User: How can a small helical binder hold a surface where acidic side chains, which are costly to take out of water, lie among valine and methionine? The target is a glycine cleavage system transcriptional repressor from unclassified Porticoccaceae.

Target sequence: MTDYLVLTVIADDREGIVEQISQTIIDHGGNWMESSMARLAGKFAGILLVEVEPAMHADLEQALTALAAHGIKIVVEQSAPSQEKDADVSCIEIVANDRPGIVGEISTLLASHNVSLISLETFCESTPMSAGMMFYAHTYLQLPEGMTGEQLTAILESLSDDLMVEIVDA

Starting binder: RKKISESEAEEKLRQLLREFLKNNGTEESYKEFLERLKKFIREYGLPKEYFVYFKEYAREYLNQ

In silico complex, binder last:
């Protein structure tokens, strides 16, 4: 019998954050499984999956919460890992002029076609010809049965003629 | 995908832009230019940022 915990992590970026979290997990009977973590805007943050024996669950959760005294804020949620394999996953890049609401427009369109976001990275940078910004997205998507990457590209590019989508290798 | 130097890619993209400008920069020719730009970027595997860069230049012309 194993409990699975999903953790969200945020801290001011510094050396030793991962070391402290991993040591706490090991010391309290847990095992660090999957994770996705990054530095952004002076913070270190992310999500990770930990397994733990049920008898140790409460002790581990308390120890992780106590890391707040060291500037590491953790939210703990019990969950079960998916046994489904990722089917019909596409990796795409989106580029456009940035505008308020662009992520909302994209996400609404994807949802209306039953496309699930697996992960989404976005950033903006200045454009060479104007005072405006370029929007860039790199995303893994789970497509509904029967949808091709080419169909996805056409759907997304229908938002405007100033948006380009490219299917990239995973 | 074809391989091409950065300088060759820029020259071909500038040629596409010049063709757009030669057609008096109409909305119809602008839409054609955007499609050709996407096709070229995909064909040569160029950075997608080039789409935004050259599109902005063409749009600036239309606003004159």
């Amino acid at each position: 019998m194993t409990d699975y915990l999903v953790l969200t992590v945020i801290a001011d970026d510094r050396e030793g954050i991962v070391e402290q979290i991993s040591q706490t997990i090991i010391d309290h009977g847990g095992n660090w499984m999957e994770s996705s973590m990054a530095r952004l805007a002076g913070k270190f943050a992310g999500i990770l999956l930990v397994e733990v024996e049920p008898a140790m669950h409460a002790d581990l959760e308390q120890a992780l919460t106590a890391l707040a005294a060291h500037g590491i804020k953790i939210v703990v949620e019990q969950s079960a890992p998916s046994q489904e394999k990722d089917a019909d996953v596409s990796c795409i890049e989106i580029v456009a002029n940035d505008r308020p609401g662009i992520v909302g427009e994209i996400s609404t369109l994807l949802a209306s076609h039953n496309v699930s976001l697996i992960s989404l990275e976005t950033f903006c940078e200045s454009t060479p010809m104007s005072a405006g910004m370029m929007f860039y997205a790199h995303t893994y998507l789970q497509l509904p049965e029967g949808m091709t990457g080419e169909q996805l590209t056409a759907i997304l590019e229908s938002l405007s003629d100033d948006l380009m989508v490219e299917i990239v290798d995973a | 995908r074809k391989k091409i130097s950065e300088s060759e890619a820029e020259e071909k993209l500038r040629q596409l832009l010049r063709e757009f400008l030669k057609n008096n920069g109409t909305e119809e020719s602008y839409k054609e230019f955007l499609e050709r730009l996407k096709k070229f970027i995909r064909e040569y595997g160029l950075p997608k940022e080039y789409f935004v860069y050259f599109k902005e230049y063409a749009r600036e012309y239309l606003n004159q």

Advisor: It has to cover the nonpolar groups while leaving the charges paired or wet. All binding effects and structures here come from prediction, so they are plausible guesses rather than measurements. Residues numbered up to 64 are the binder's, and higher ones are the target's. Each variant is compared with the template, the best design so far. Initially that is the starting binder, which has no reliable placement on the target.

User: What does Y53L/E56P do in helix 3?

Advisor: It comes out behind in the prediction. Neither design docks convincingly, so contacts cannot explain this, though proline can disrupt a helix.

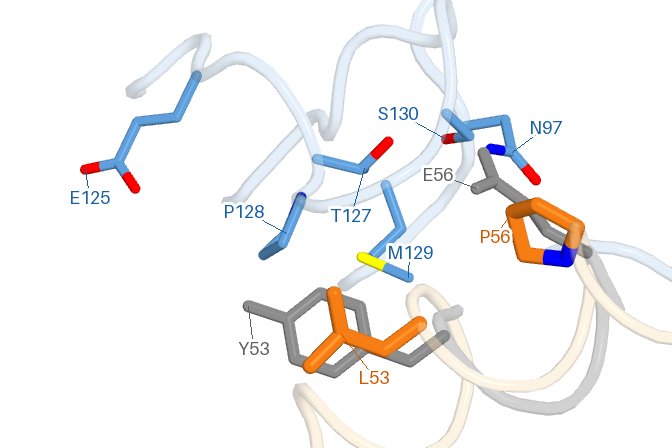
Y53L/E56P is shown near target N97, P128 and M129, with old side chains gray, new ones orange and target residues blue. Dashes in these pictures mark polar contacts in a single prediction; the text counts only contacts that most of the models share.

User: And K38E/F51L?

Advisor: Predicted binding is reduced. A charge reverses in helix 2 and an aromatic ring leaves helix 3, but the placement stays too uncertain to blame either.

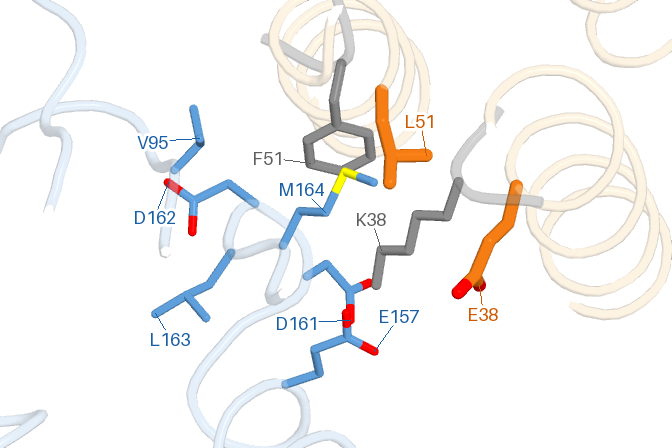
K38E/F51L is shown with target E157, D161 and M164.

User: What about Y30F/F51L/V52L/E56S?

Advisor: The combination is predicted to be harmful. It still lacks a dependable binding mode, leaving the cause open.

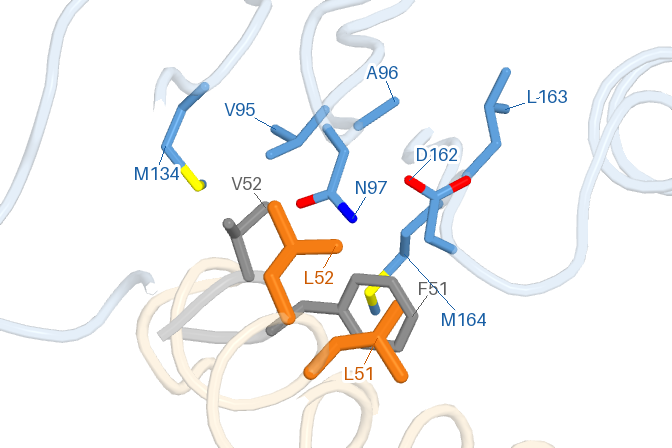
F51L and V52L are shown with target V95, M134 and M164.

User: How does K48E/F51L fare?

Advisor: It is a predicted loss, again without a trustworthy pose. F51L recurs in these setbacks, but never alone.

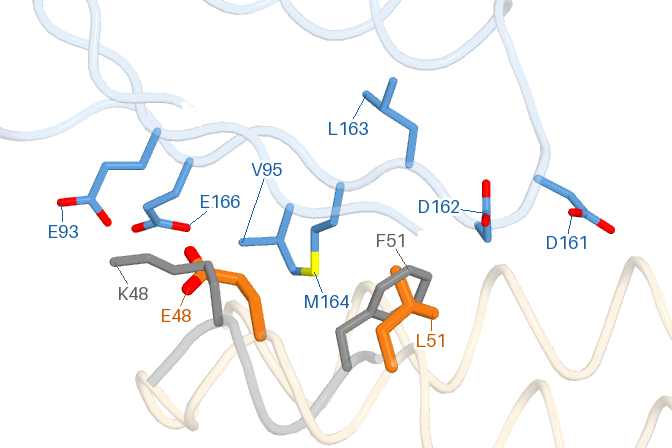
K48E/F51L is shown with target E93, V95 and M164.

User: What happens with R18D/I41V?

Advisor: Predicted binding improves, and this becomes the template. A defined pose emerges, with the smaller V41 in helix 2 resting against target M164. D18 in helix 1 makes no lasting contact. Either a better nonpolar fit or an indirect effect of the charge reversal could be responsible.

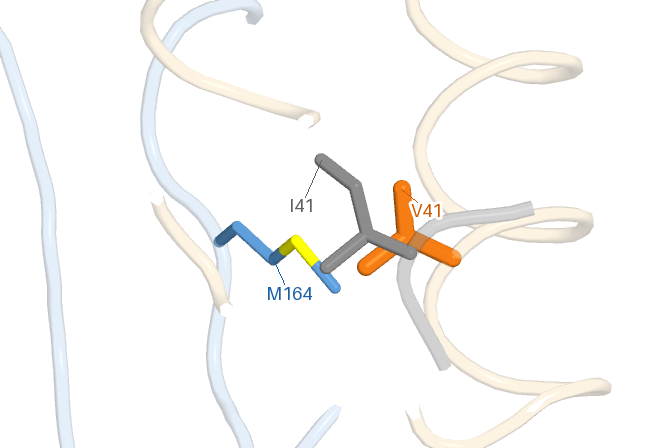
I41V is shown beside target M164.

User: From there, K38M/F51V?

Advisor: The modelled interaction gets much weaker, and the pose becomes unreliable. In the template, K38 hydrogen-bonds to the backbone of D161 and L163 and touches M164, while F51 lies against V95, D162 and M164. Methionine cannot donate those bonds and valine covers less surface, so both may contribute.

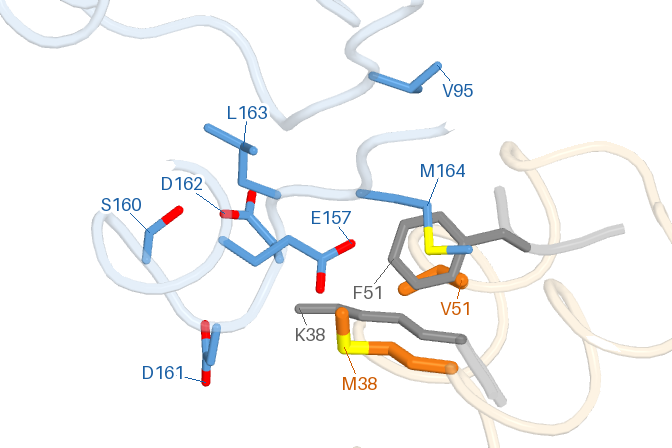
K38M/F51V is shown with target V95, D161, L163 and M164.

User: And K38E/V52E/E56P/E60Q?

Advisor: This falls far behind in the prediction, with no credible docking. Besides removing K38's amine, it puts charge where V52 meets nonpolar P128 and M134. It also removes E56, which hydrogen-bonds to S130 and lies along T127, P128 and M129. E60 only grazes that loop, so its replacement seems a less likely cause.

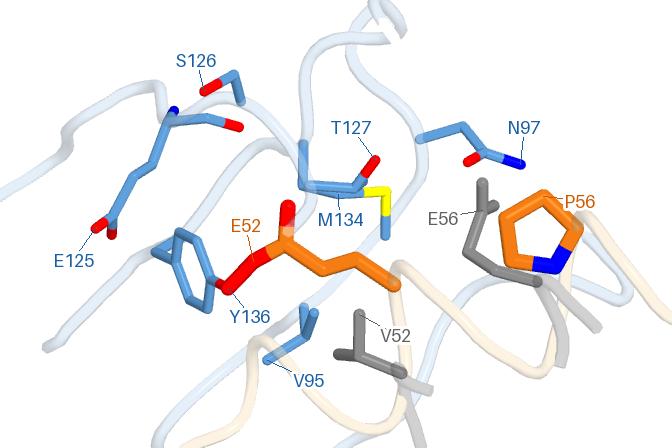
V52E and E56P are shown with target N97, T127 and M134.

User: What does L34N/K48M/K55I/E56N do?

Advisor: It brings a large predicted gain and becomes the template. K48 formed a salt bridge with E93 and touched V95. M48 instead spreads across E93, V95, M164, V165 and E166, where a flexible, uncharged chain plausibly suits the exposed strands. N34 turns leucine's simple contact with D161 into a hydrogen bond to its backbone. I55 stays against D162 but gives up lysine's hydrogen bond to N97, which N56 now supplies after leaving the S130 loop.

The pose also shifts. Y30 gains a hydrogen bond to D161, K31 loses contact there, and K38 leaves its backbone partners for E157. No single mutation can be credited.

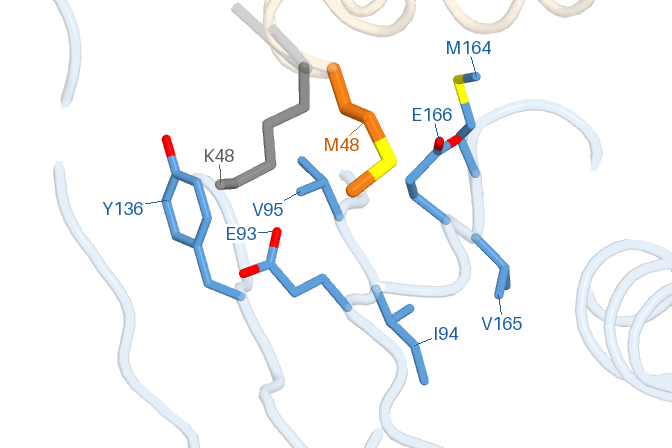
K48M is shown with target E93, V95, M164, V165 and E166.

User: How about R1S/V52L?

Advisor: Predicted binding is essentially unchanged, so the template stays. The terminal R1 loses its salt bridge with E166, and L52 adds A96 to valine's contacts with V95 and M134. Nearby, E49 loses Y136. These changes may offset each other, or each may matter little.

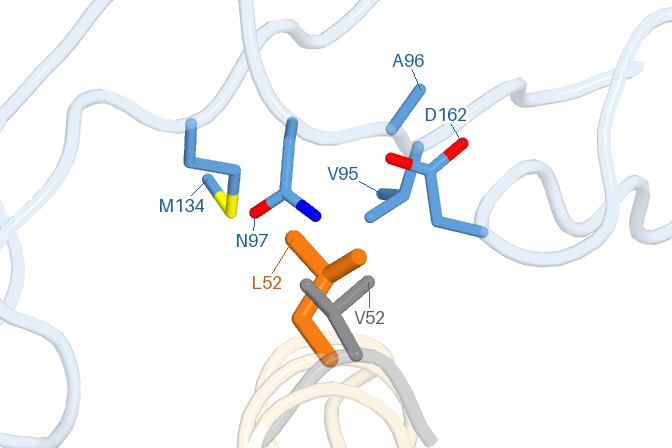
V52L is shown with target V95, A96 and M134.

User: What about K38I/V52A/I55K/R59K?

Advisor: Predicted binding drops sharply, and the placement becomes doubtful. Isoleucine cannot keep K38's salt bridge with E157, and alanine offers V95 and M134 less surface. The mutations also replace I55, against D162, and R59, which pairs with D161 and D162. Their shares cannot be separated.

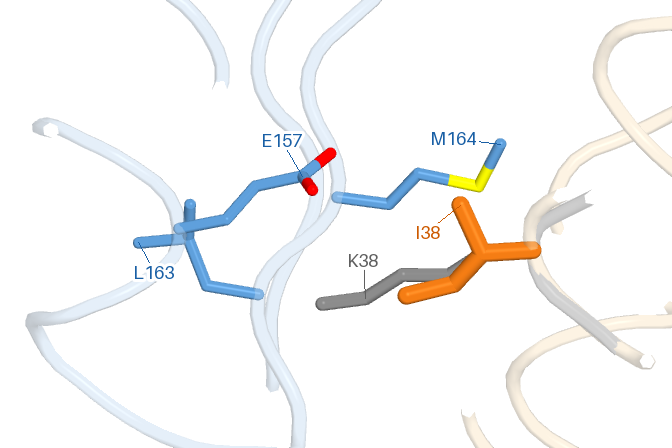
K38I, laid onto the template's pose, is shown with target E157, L163 and M164.

User: And R42I/M48N?

Advisor: The pair is predicted to be very harmful. R42 in helix 2 forms salt bridges with E157 and E166, hydrogen-bonds to the V165 backbone and leans on M164, whereas I42 only brushes M164. The shorter, polar N48 retains just V95 and M164, and E49 loses Y136. Both long side chains probably matter for reaching across the strands.

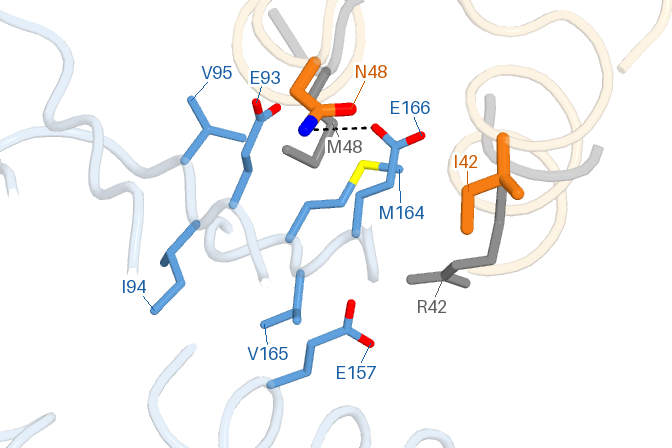
R42I/M48N is shown with target E93, V95, E157, M164 and E166.

User: What does E49D/R59K do?

Advisor: It is predicted to be harmless but no better, and is not kept. D49 preserves the hydrogen bond to Y136 while losing M134. K59 pairs with D161 but no longer with D162. Retaining each charge and one partner may be enough.

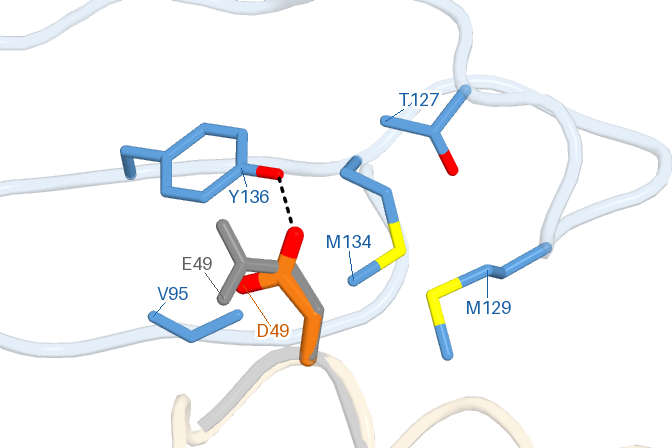
E49D is shown with target M134 and Y136.

User: And E49D/N56P?

Advisor: Here the modelled interaction gets weaker. D49 keeps both M134 and Y136, but P56 loses asparagine's hydrogen bond and scarcely reaches N97. V52 gains contact with N97, and R59 leans toward D161 instead of D162. Since E49D was tolerated alongside R59K, proline is the likelier cause, through the missing bond or helix strain.

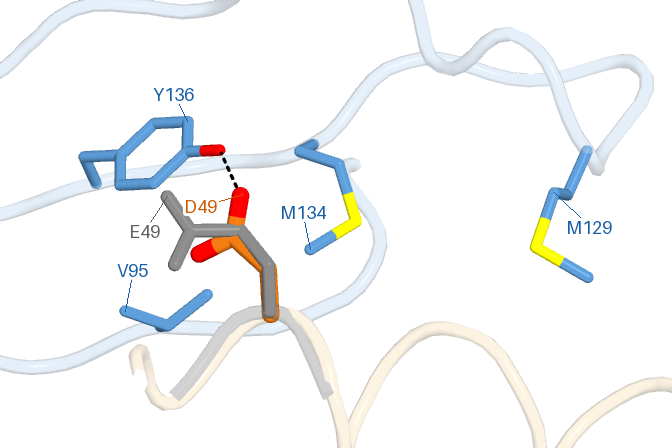
E49D is shown with target V95, M134 and Y136.

User: How does R1H/Y50L fare?

Advisor: It comes out ahead in the prediction and becomes the template. H1 replaces arginine's salt bridge to E166 with a hydrogen bond. Position 50 in helix 3 has no persistent target contact as either residue, so the contacts do not readily explain the gain.

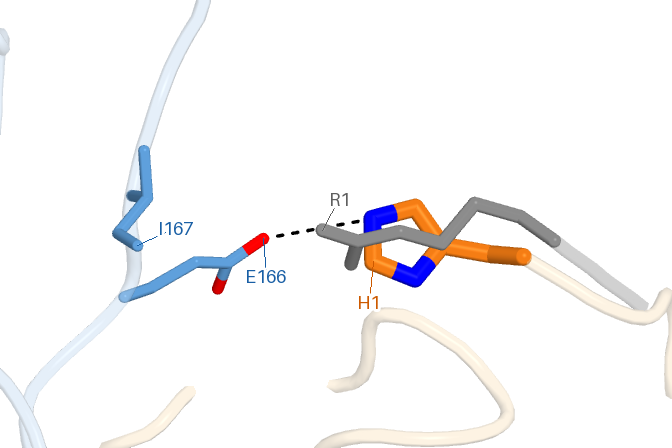
R1H is shown with target E166 and I167.

User: What about R42Q/E49Q/F51R/Y53M?

Advisor: That is a large predicted loss, with no dependable pose left. Q42 cannot keep the salt bridge to E157, and R51 puts charge where phenylalanine covered M164 and D162. E49's bond to Y136 and Y53's contact with M129 are also at stake, so the cause is unresolved.

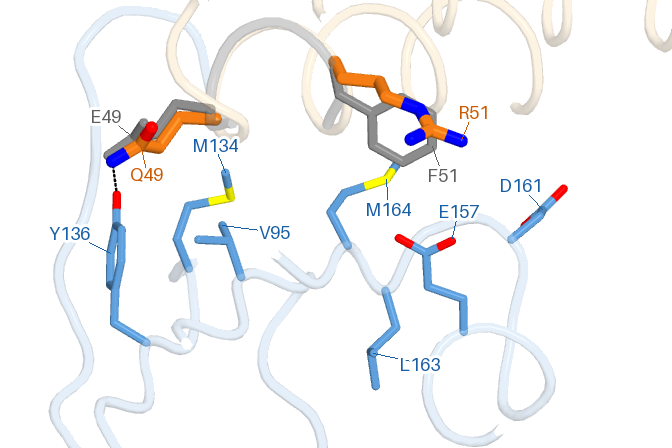
E49Q and F51R are shown with target M134, Y136 and M164.

User: And M48R/E49D?

Advisor: Predicted binding is greatly reduced. R48 gains a salt bridge with E93 and keeps most of methionine's contacts, but loses V165. D49 loses its hydrogen bond to Y136 and only skims the surface. Given the earlier tolerance of E49D, arginine is the main suspect: burying its charge beside V95 and M164 may cost more than the salt bridge returns.

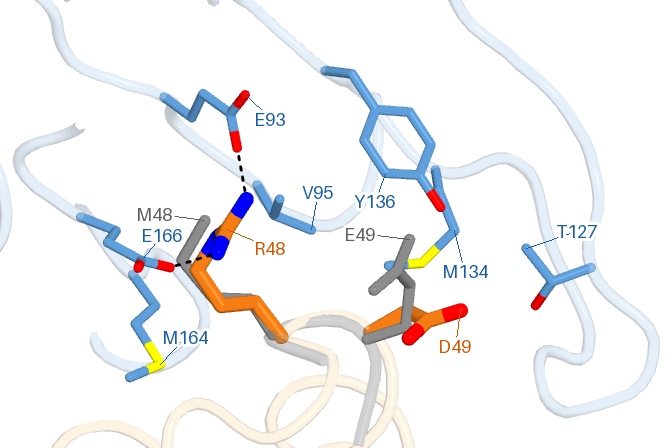
M48R/E49D is shown with target E93, V95, Y136 and M164.

User: Which design is best overall, and what does this target want?

Advisor: The best carries R18D/I41V, L34N/K48M/K55I/E56N and R1H/Y50L. It comes out far ahead of the start in the prediction, with a confidently modelled interface.

Final binder: HKKISESEAEEKLRQLLDEFLKNNGTEESYKEFNERLKKFVREYGLPMELFVYFINYAREYLNQ

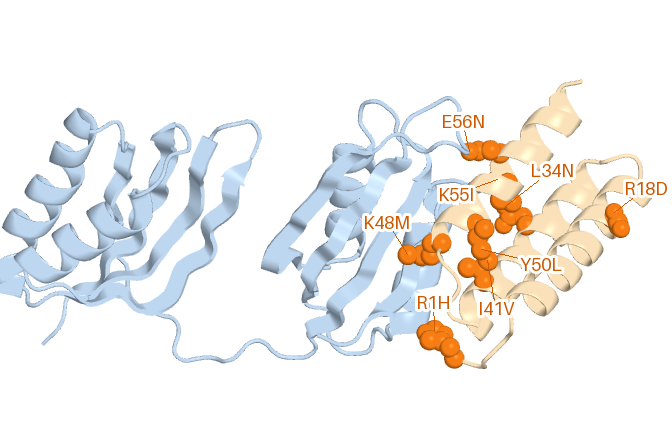
The whole final complex is shown with the target pale blue, the binder pale orange and side chains that differ from the start as orange spheres.

The predictions favor a nonpolar center on helices 2 and 3. V41, M48, F51 and V52 together cover target V95, M134 and M164, with Y53 against M129 and I55 against D162. Position 48 seems to need a long, uncharged side chain, while 52 appears to accept valine or leucine.

Around that center, they favor positive residues for the target's acids: K38 and R42 at E157, and arginine or lysine at 59 near D161. Hydrogen bonds complete the rim, from Y30 and N34 to D161, N56 to N97, and an acid at 49 to Y136.

They disfavor proline at 56, shrinking or charging positions 48, 51 and 52, and removing the positive charge at 38 or 42. Because the mutations always came in groups, each preference remains an inference.